Client: One glutamate stands out on this target, projecting from a helix into a cluster of binder side chains. The target is an HTH arsR-type domain-containing protein, and the binder is a nanobody.

Target sequence: MSPDEEDDLQHISEIDKLIHEPARLAIMAQLYVVRSADFLFLLPQTGLTTGNLSRHISKLEKAGYVDVEKEFVGKKPHTILQLTEEGRTVFREYIENMKHIMDELSSSTS

Starting design: QVQLQESGGGLVQAGGSLRLSCTTSGFTFSIKEVSWFRQAPGEEREFVGAIRTSNGRTYYADSVKGRFTISRDNAKNTFYLQMNSLKTEDTAVYYCAALVISPLTDDAARYWGQGTQVTVSS

This is the structural model for those sequences.
Amino acid sequence: MSPDEEDDLQHISEIDKLIHEPARLAIMAQLYVVRSADFLFLLPQTGLTTGNLSRHISKLEKAGYVDVEKEFVGKKPHTILQLTEEGRTVFREYIENMKHIMDELSSSTS
Amino acid sequence: QVQLQESGGGLVQAGGSLRLSCTTSGFTFSIKEVSWFRQAPGEEREFVGAIRTSNGRTYYADSVKGRFTISRDNAKNTFYLQMNSLKTEDTAVYYCAALVISPLTDDAARYWGQGTQVTVSS
Repeated sequence: MSPDEEDDLQHISEIDKLIHEPARLAIMAQLYVVRSADFLFLLPQTGLTTGNLSRHISKLEKAGYVDVEKEFVGKKPHTILQLTEEGRTVFREYIENMKHIMDELSSSTS
Repeated sequence: QVQLQESGGGLVQAGGSLRLSCTTSGFTFSIKEVSWFRQAPGEEREFVGAIRTSNGRTYYADSVKGRFTISRDNAKNTFYLQMNSLKTEDTAVYYCAALVISPLTDDAARYWGQGTQVTVSS
């Protein structure tokens, strides 16, 4: 295995496992693109049940990556989500790490 | 038990430098990330920067990028925030925080220090 291939494998071990989960990746990616979103907007993007989506949001909130604000529109509660500054920063790093991995793997096959 | 303790705060002239320390102890699971936050009176707590313990990568808020540097000592129980080119708007109580992720549940817990005051005078 070449030194470049070893570097690729080491970067795979550095993947942020909290972000690198399909539901949480989808949540963070959507919030990275938009300023804020309500829960009902995110639900179809993830394909999860309401309970499962709520659990993933809770994990991101506890990590300090997502801020959750509750408000009411009429008598119905709305859950509004946005990335924290920390969350936006770590997601940007996640994207750059994934780009690096993909570039190295593509380069090693040529 | 689990403890984080900041030190190194004080009064410094604008344009000056200051180094804060964060000593960690009592953690059962590996710390994933140590972060620095700051809070000025009447304001919300603001992210400053973080270091990922697995690889030493650092991240910074735009407001401090290029002026602040986070590092870790070889004993791996002390983290530093080096603050250069300080401005009066950097005046705040600075907190370190440790993020721990359970490998069994992916649940996060964040533990906070008590804070250290940094005052930048003109």

How do they meet?

Consultant: That is target Glu86, numbering each chain sequentially rather than by an antibody scheme. The binder's Glu33, Ser35, Phe47 and Arg110 surround it. CDR2 reaches target Asp16, Thr89 and Glu93, while CDR3 covers target Leu18, Lys59, Lys62 and Ala63. All structures and binding changes here are computed predictions, not laboratory measurements. Each round starts from the working design, the best so far.

Client: Binder Leu99, in CDR3, rests against target Ala63. Is binding better after L99F, or not?

Consultant: It's predicted to be worse, so leucine stays. No reliable bound arrangement emerges; the rigid ring may fit poorly here.

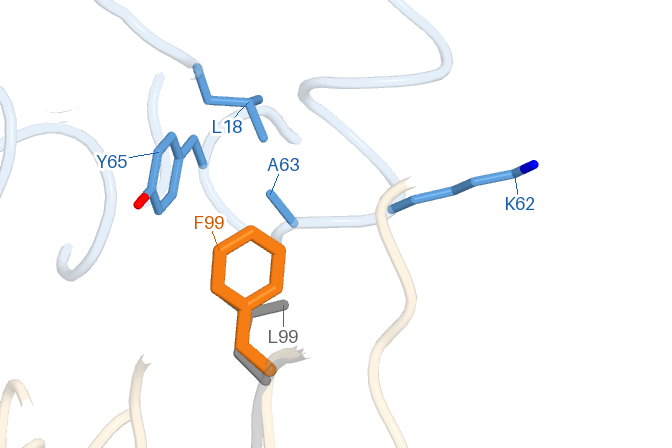
L99F is shown with the old side chain gray, the new one orange, and target Leu18, Lys62, Ala63 and Tyr65 blue. Throughout, dashed lines are the polar contacts of just the one model drawn; some don't hold up in repeat predictions, and the text doesn't count them.

Client: Suppose A108P were introduced into CDR3, where alanine touches target Lys62 and Ala63. What would happen to binding?

Consultant: It would be expected to improve greatly, and proline joins the working design. It keeps both contacts and adds target Leu18 and Lys59, although binder Asp106 loses its salt bridge to target Arg24. The ring probably fills the space while stiffening the loop.

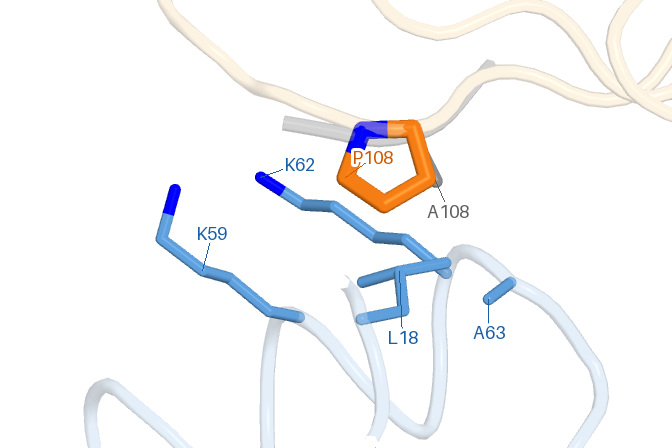
A108P is shown with target Leu18, Lys59, Lys62 and Ala63.

Client: Binder Asp106 now hydrogen-bonds through its backbone to target Lys59. Is the D106A variant tighter or looser than the working design?

Consultant: Far looser in the prediction, with no dependable placement. Alanine could make the same backbone bond, so that contact doesn't explain the loss.

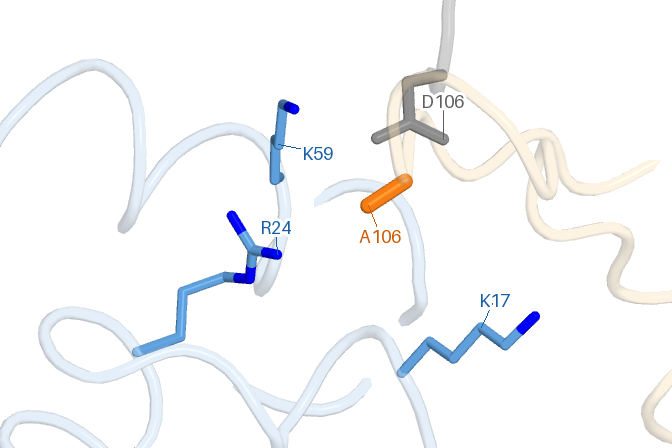
D106A is shown with target Lys17, Arg24 and Lys59.

Client: Binder Pro108 lies against target Leu18, Lys59, Lys62 and Ala63. Is binding better after P108R?

Consultant: No, it's predicted to be far worse, and the complex becomes uncertain. Arginine likely frees the loop and brings positive charge too near the target's lysines.

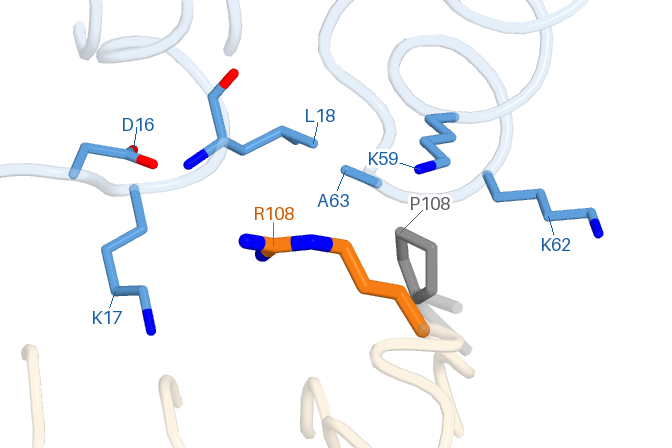
P108R is shown with target Leu18, Lys59, Lys62 and Ala63.

Client: In CDR2, Arg52 forms a salt bridge with target Asp16. Suppose we introduce R52N?

Consultant: Predicted binding would weaken sharply, leaving no trustworthy arrangement. Short, neutral asparagine cannot replace that charge pairing, which suggests the bridge matters.

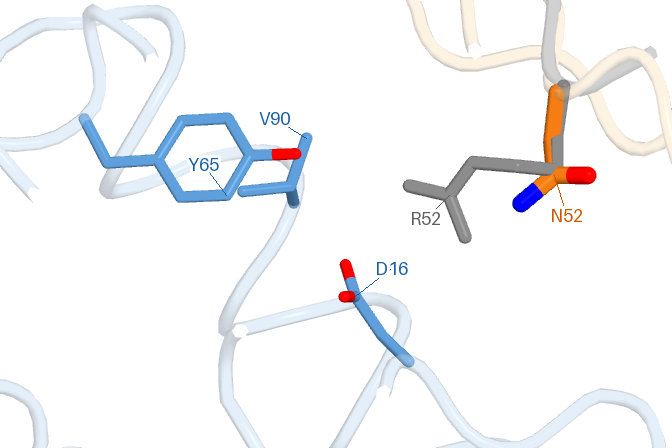
R52N is laid onto the earlier design's pose beside target Asp16, Tyr65 and Val90.

Client: Back at binder Asp106, with its backbone bond to target Lys59, is D106L tighter or looser?

Consultant: Looser, as modelled. Leucine only grazes target Leu18 and Lys59. Since alanine also loses, aspartate may help shape the loop or complement the positive charges nearby.

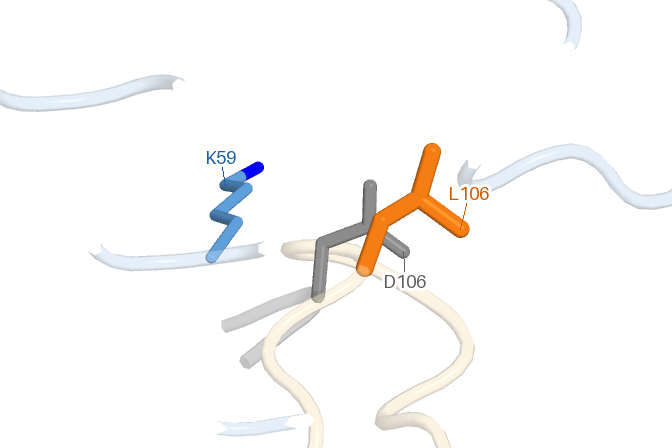
D106L is shown with target Lys59.

Client: This round combines E33D, S35D and P108D. In CDR1, Glu33 hydrogen-bonds to target Tyr65 and sits near Glu86, to which binder Ser35 hydrogen-bonds. Binder Pro108 covers the target patch around Leu18 and Ala63. Better, or not?

Consultant: Predicted binding is far worse, with no clear placement. Acids crowding target Glu86 could be responsible, as could losing proline; this round cannot separate them.

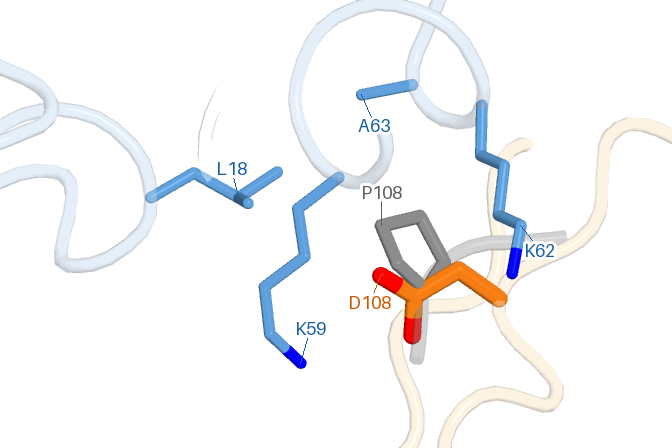
P108D is laid onto the earlier design's pose beside target Leu18, Lys59, Lys62 and Ala63.

Client: CDR3's Arg110 hydrogen-bonds to the backbone of target Ala63 and forms a salt bridge with Glu86. What would R110K do?

Consultant: It would improve predicted binding, so it carries forward. Lysine keeps both interactions, while binder Ser35 loses its bond to target Glu86. The contacts offer no clear reason for the gain.

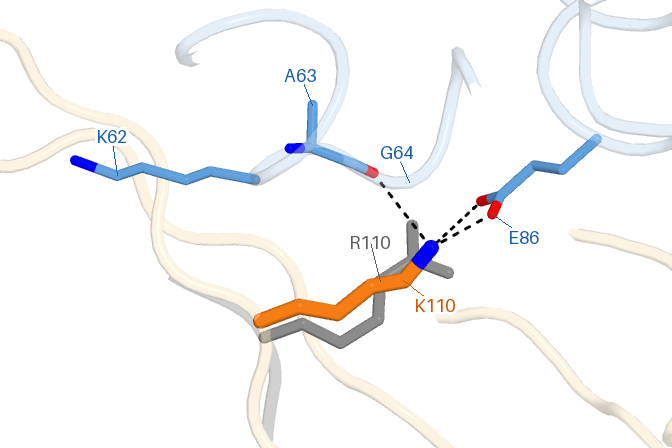
R110K is shown with target Lys62, Ala63, Gly64 and Glu86.

Client: Binder Pro108 now touches target Lys59, Lys62 and Ala63. Is P108D alone tighter or looser?

Consultant: Much looser by prediction, without a reliable complex. Despite the neighbouring lysines, this patch seems to prefer nonpolar packing to either charge.

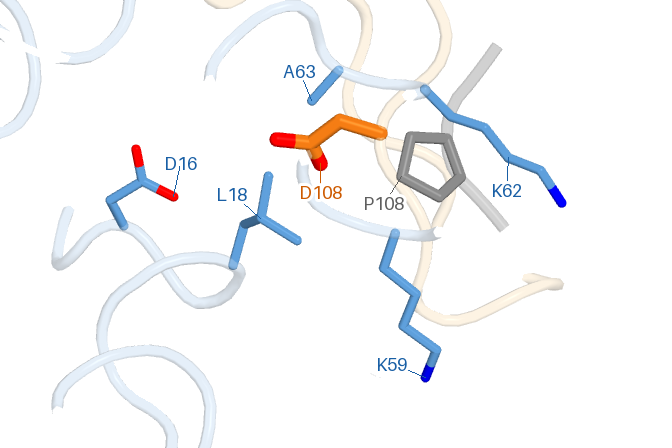
P108D is shown with target Asp16, Leu18, Lys59, Lys62 and Ala63.

Client: Binder Glu33 sits close to target Glu86, which shares its charge. Is binding better after E33M?

Consultant: Better, yes, as computed, and methionine is kept. It settles against target Tyr65 and Val90. Binder Ser35 regains its bond to target Glu86 and binder Ile101 meets target Leu18 again, though binder Lys32 loses its bridge to target Asp16. Trading repulsion for nonpolar contact probably outweighs that loss.

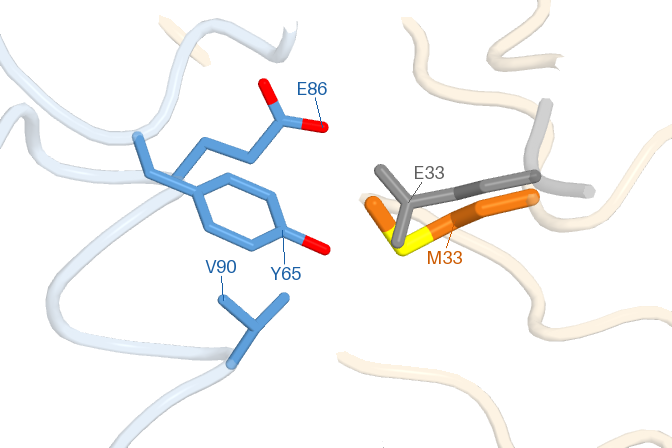
E33M is shown with target Tyr65, Glu86 and Val90.

Client: Suppose P108Y replaced the binder's proline, now against target Leu18, Lys59 and Ala63. What would happen?

Consultant: Binding would be expected to weaken. Tyrosine touches target Leu18 and hydrogen-bonds to its backbone, but gives up Lys59 and Ala63. Binder Ile101 loses target Leu18, while binder Asp106 regains its backbone bond to target Lys59. The larger ring apparently cannot sit where proline does.

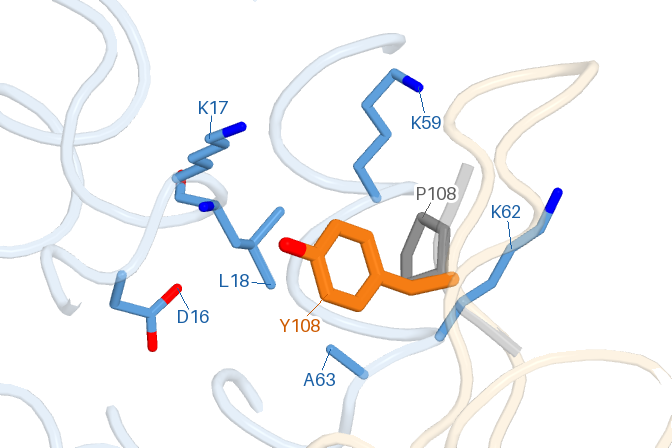
P108Y is shown with target Lys17, Leu18, Lys59 and Ala63.

Client: Binder Tyr59, in CDR2, lies on target Thr89 and Glu93; binder Leu99 touches target Ala63; and binder Asp107 forms a salt bridge with target Lys59. Is the variant with Y59L, L99Y and D107I tighter or looser?

Consultant: Far looser in the prediction, and the binder sits differently. Its Leu59 meets target Glu86 and Thr89, its Tyr99 touches target Gly64 and bonds to the backbone of Glu61, and its Ile107 finds no lasting partner. The lost bridge may contribute, but no replacement can be blamed individually.

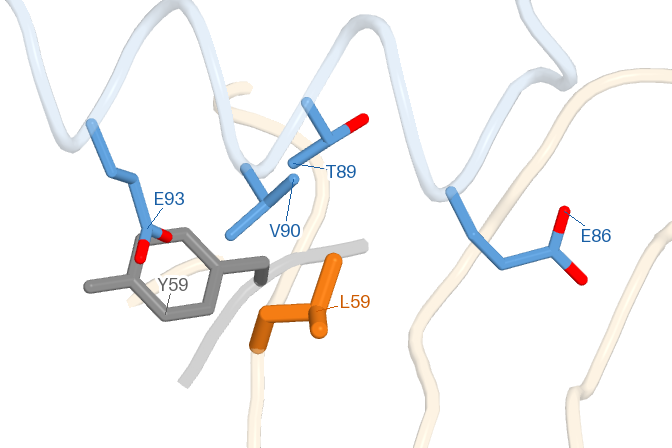
Y59L is shown with target Glu86, Thr89, Val90 and Glu93.

Client: Binder Ser54, in CDR2, brushes target Glu14; binder Leu99 meets target Ala63; and binder Lys110 links target Ala63 and Glu86. Is binding better after S54Y, L99M and K110Y together?

Consultant: No, it's predicted to be far worse. Binder Tyr54 lies against target Glu14 and bonds to its backbone, binder Met99 touches target Leu18 and Ala63, and binder Tyr110 covers target Ala63 and Gly64 while hydrogen-bonding to Glu86. These contacts may not repay the lost salt bridge, though the replacements' effects are entangled.

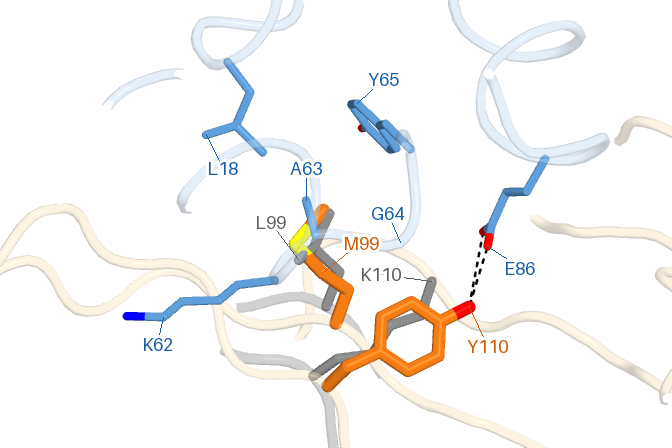
K110Y and L99M are shown with target Leu18, Ala63, Gly64 and Glu86.

Client: Suppose M33L, S54N and S102D came together. Binder Met33 touches target Tyr65 and Val90, binder Ser54 skims target Glu14, and CDR3's Ser102 has no consistent partner. What would happen?

Consultant: Modelled binding would improve, and all three enter the working design. Binder Leu33 rests against target Glu86, binder Asn54 lightly brushes target Ser13 and Glu14, and binder Asp102 still lacks a regular contact. That doesn't reveal which replacement helps, or why.

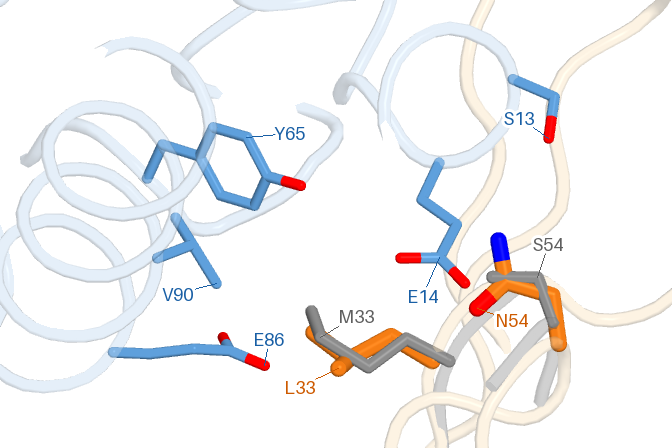
M33L and S54N are shown with target Ser13, Glu14, Tyr65, Glu86 and Val90.

Client: With binder Pro108 still on target Leu18, Lys59 and Ala63, is P108W tighter or looser?

Consultant: Looser, by prediction. Tryptophan contacts target Lys17 and Leu18, leaving Lys59 and Ala63. Like tyrosine, it seems too bulky for proline's place.

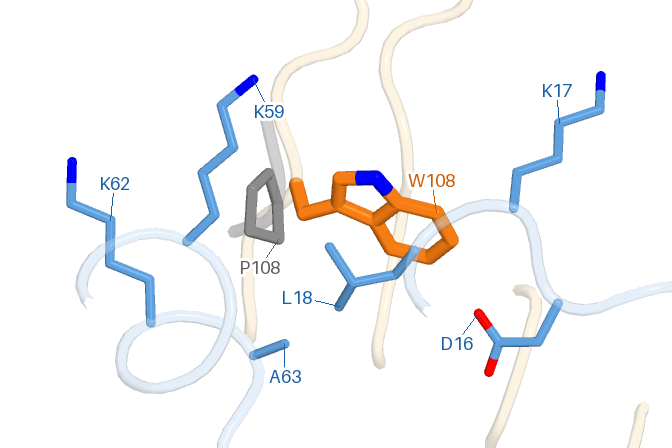
P108W is shown with target Lys17, Leu18, Lys59 and Ala63.

Client: Binder Ser35 hydrogen-bonds to target Glu86. Is binding better after S35V, or not?

Consultant: It's computed to be worse. Valine touches target Glu86, and binder Leu33 no longer does. Without serine's hydroxyl, the carboxylate probably lacks a useful polar partner.

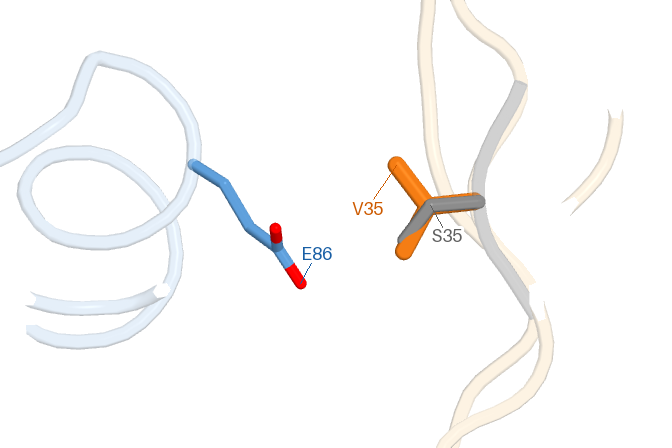
S35V is shown with target Glu86.

Client: Binder Asn54 only skims target Ser13 and Glu14. What would happen with N54G?

Consultant: Probably little change in predicted binding, so asparagine stays. Glycine's backbone hydrogen-bonds to target Gln10, and the even result suggests the asparagine side chain is dispensable.

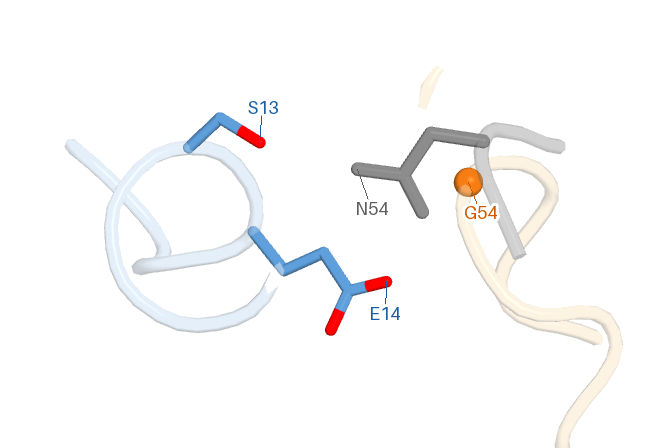
N54G is shown with target Ser13 and Glu14.

Client: Which design ranks best overall?

Consultant: The one carrying E33L, S54N, S102D, A108P and R110K relative to the start. It is predicted to bind far better than the starting design, with a confidently modelled interface.

Its sequence: QVQLQESGGGLVQAGGSLRLSCTTSGFTFSIKLVSWFRQAPGEEREFVGAIRTNNGRTYYADSVKGRFTISRDNAKNTFYLQMNSLKTEDTAVYYCAALVIDPLTDDPAKYWGQGTQVTVSS

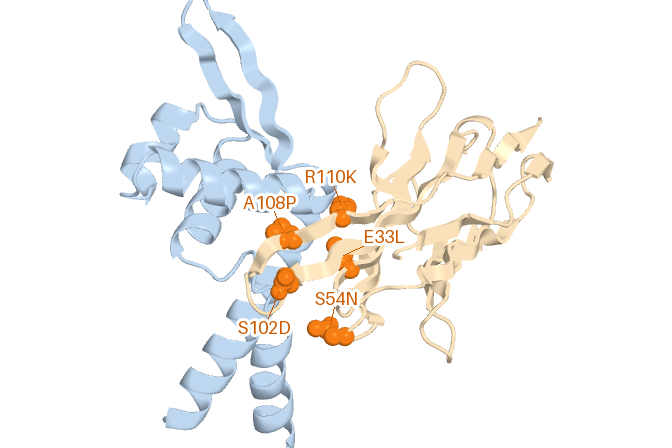
The final complex is shown with the target pale blue, the binder pale orange, and side chains that differ from the start as orange spheres.

Client: What does this target want from a binder?

Consultant: Around target Glu86, the predictions favor a small hydrogen-bond donor at binder position 35, a positive charge at 110, with lysine ahead of arginine, and a nonpolar side chain at 33. The framework's Phe37 and Phe47 also rest against that glutamate, though neither is varied.

Against target Leu18, Lys59 and Ala63, they favor compact proline at binder position 108, with Leu99 and Ile101 extending the nonpolar surface. Binder Arg52 supplies a long, positive side chain that pairs with target Asp16 and Glu93, and binder Asp106 is preferred for reasons its contacts leave unclear. Binder Tyr59 on target Thr89 and Glu93, and binder Asp107 opposite target Lys59, look worth keeping, although they are only replaced as part of a group.

The predictions argue against charged or large aromatic residues at binder position 108, phenylalanine at 99, an acid at 33, nonpolar replacements at 35 or 106, and removing the charge at 52.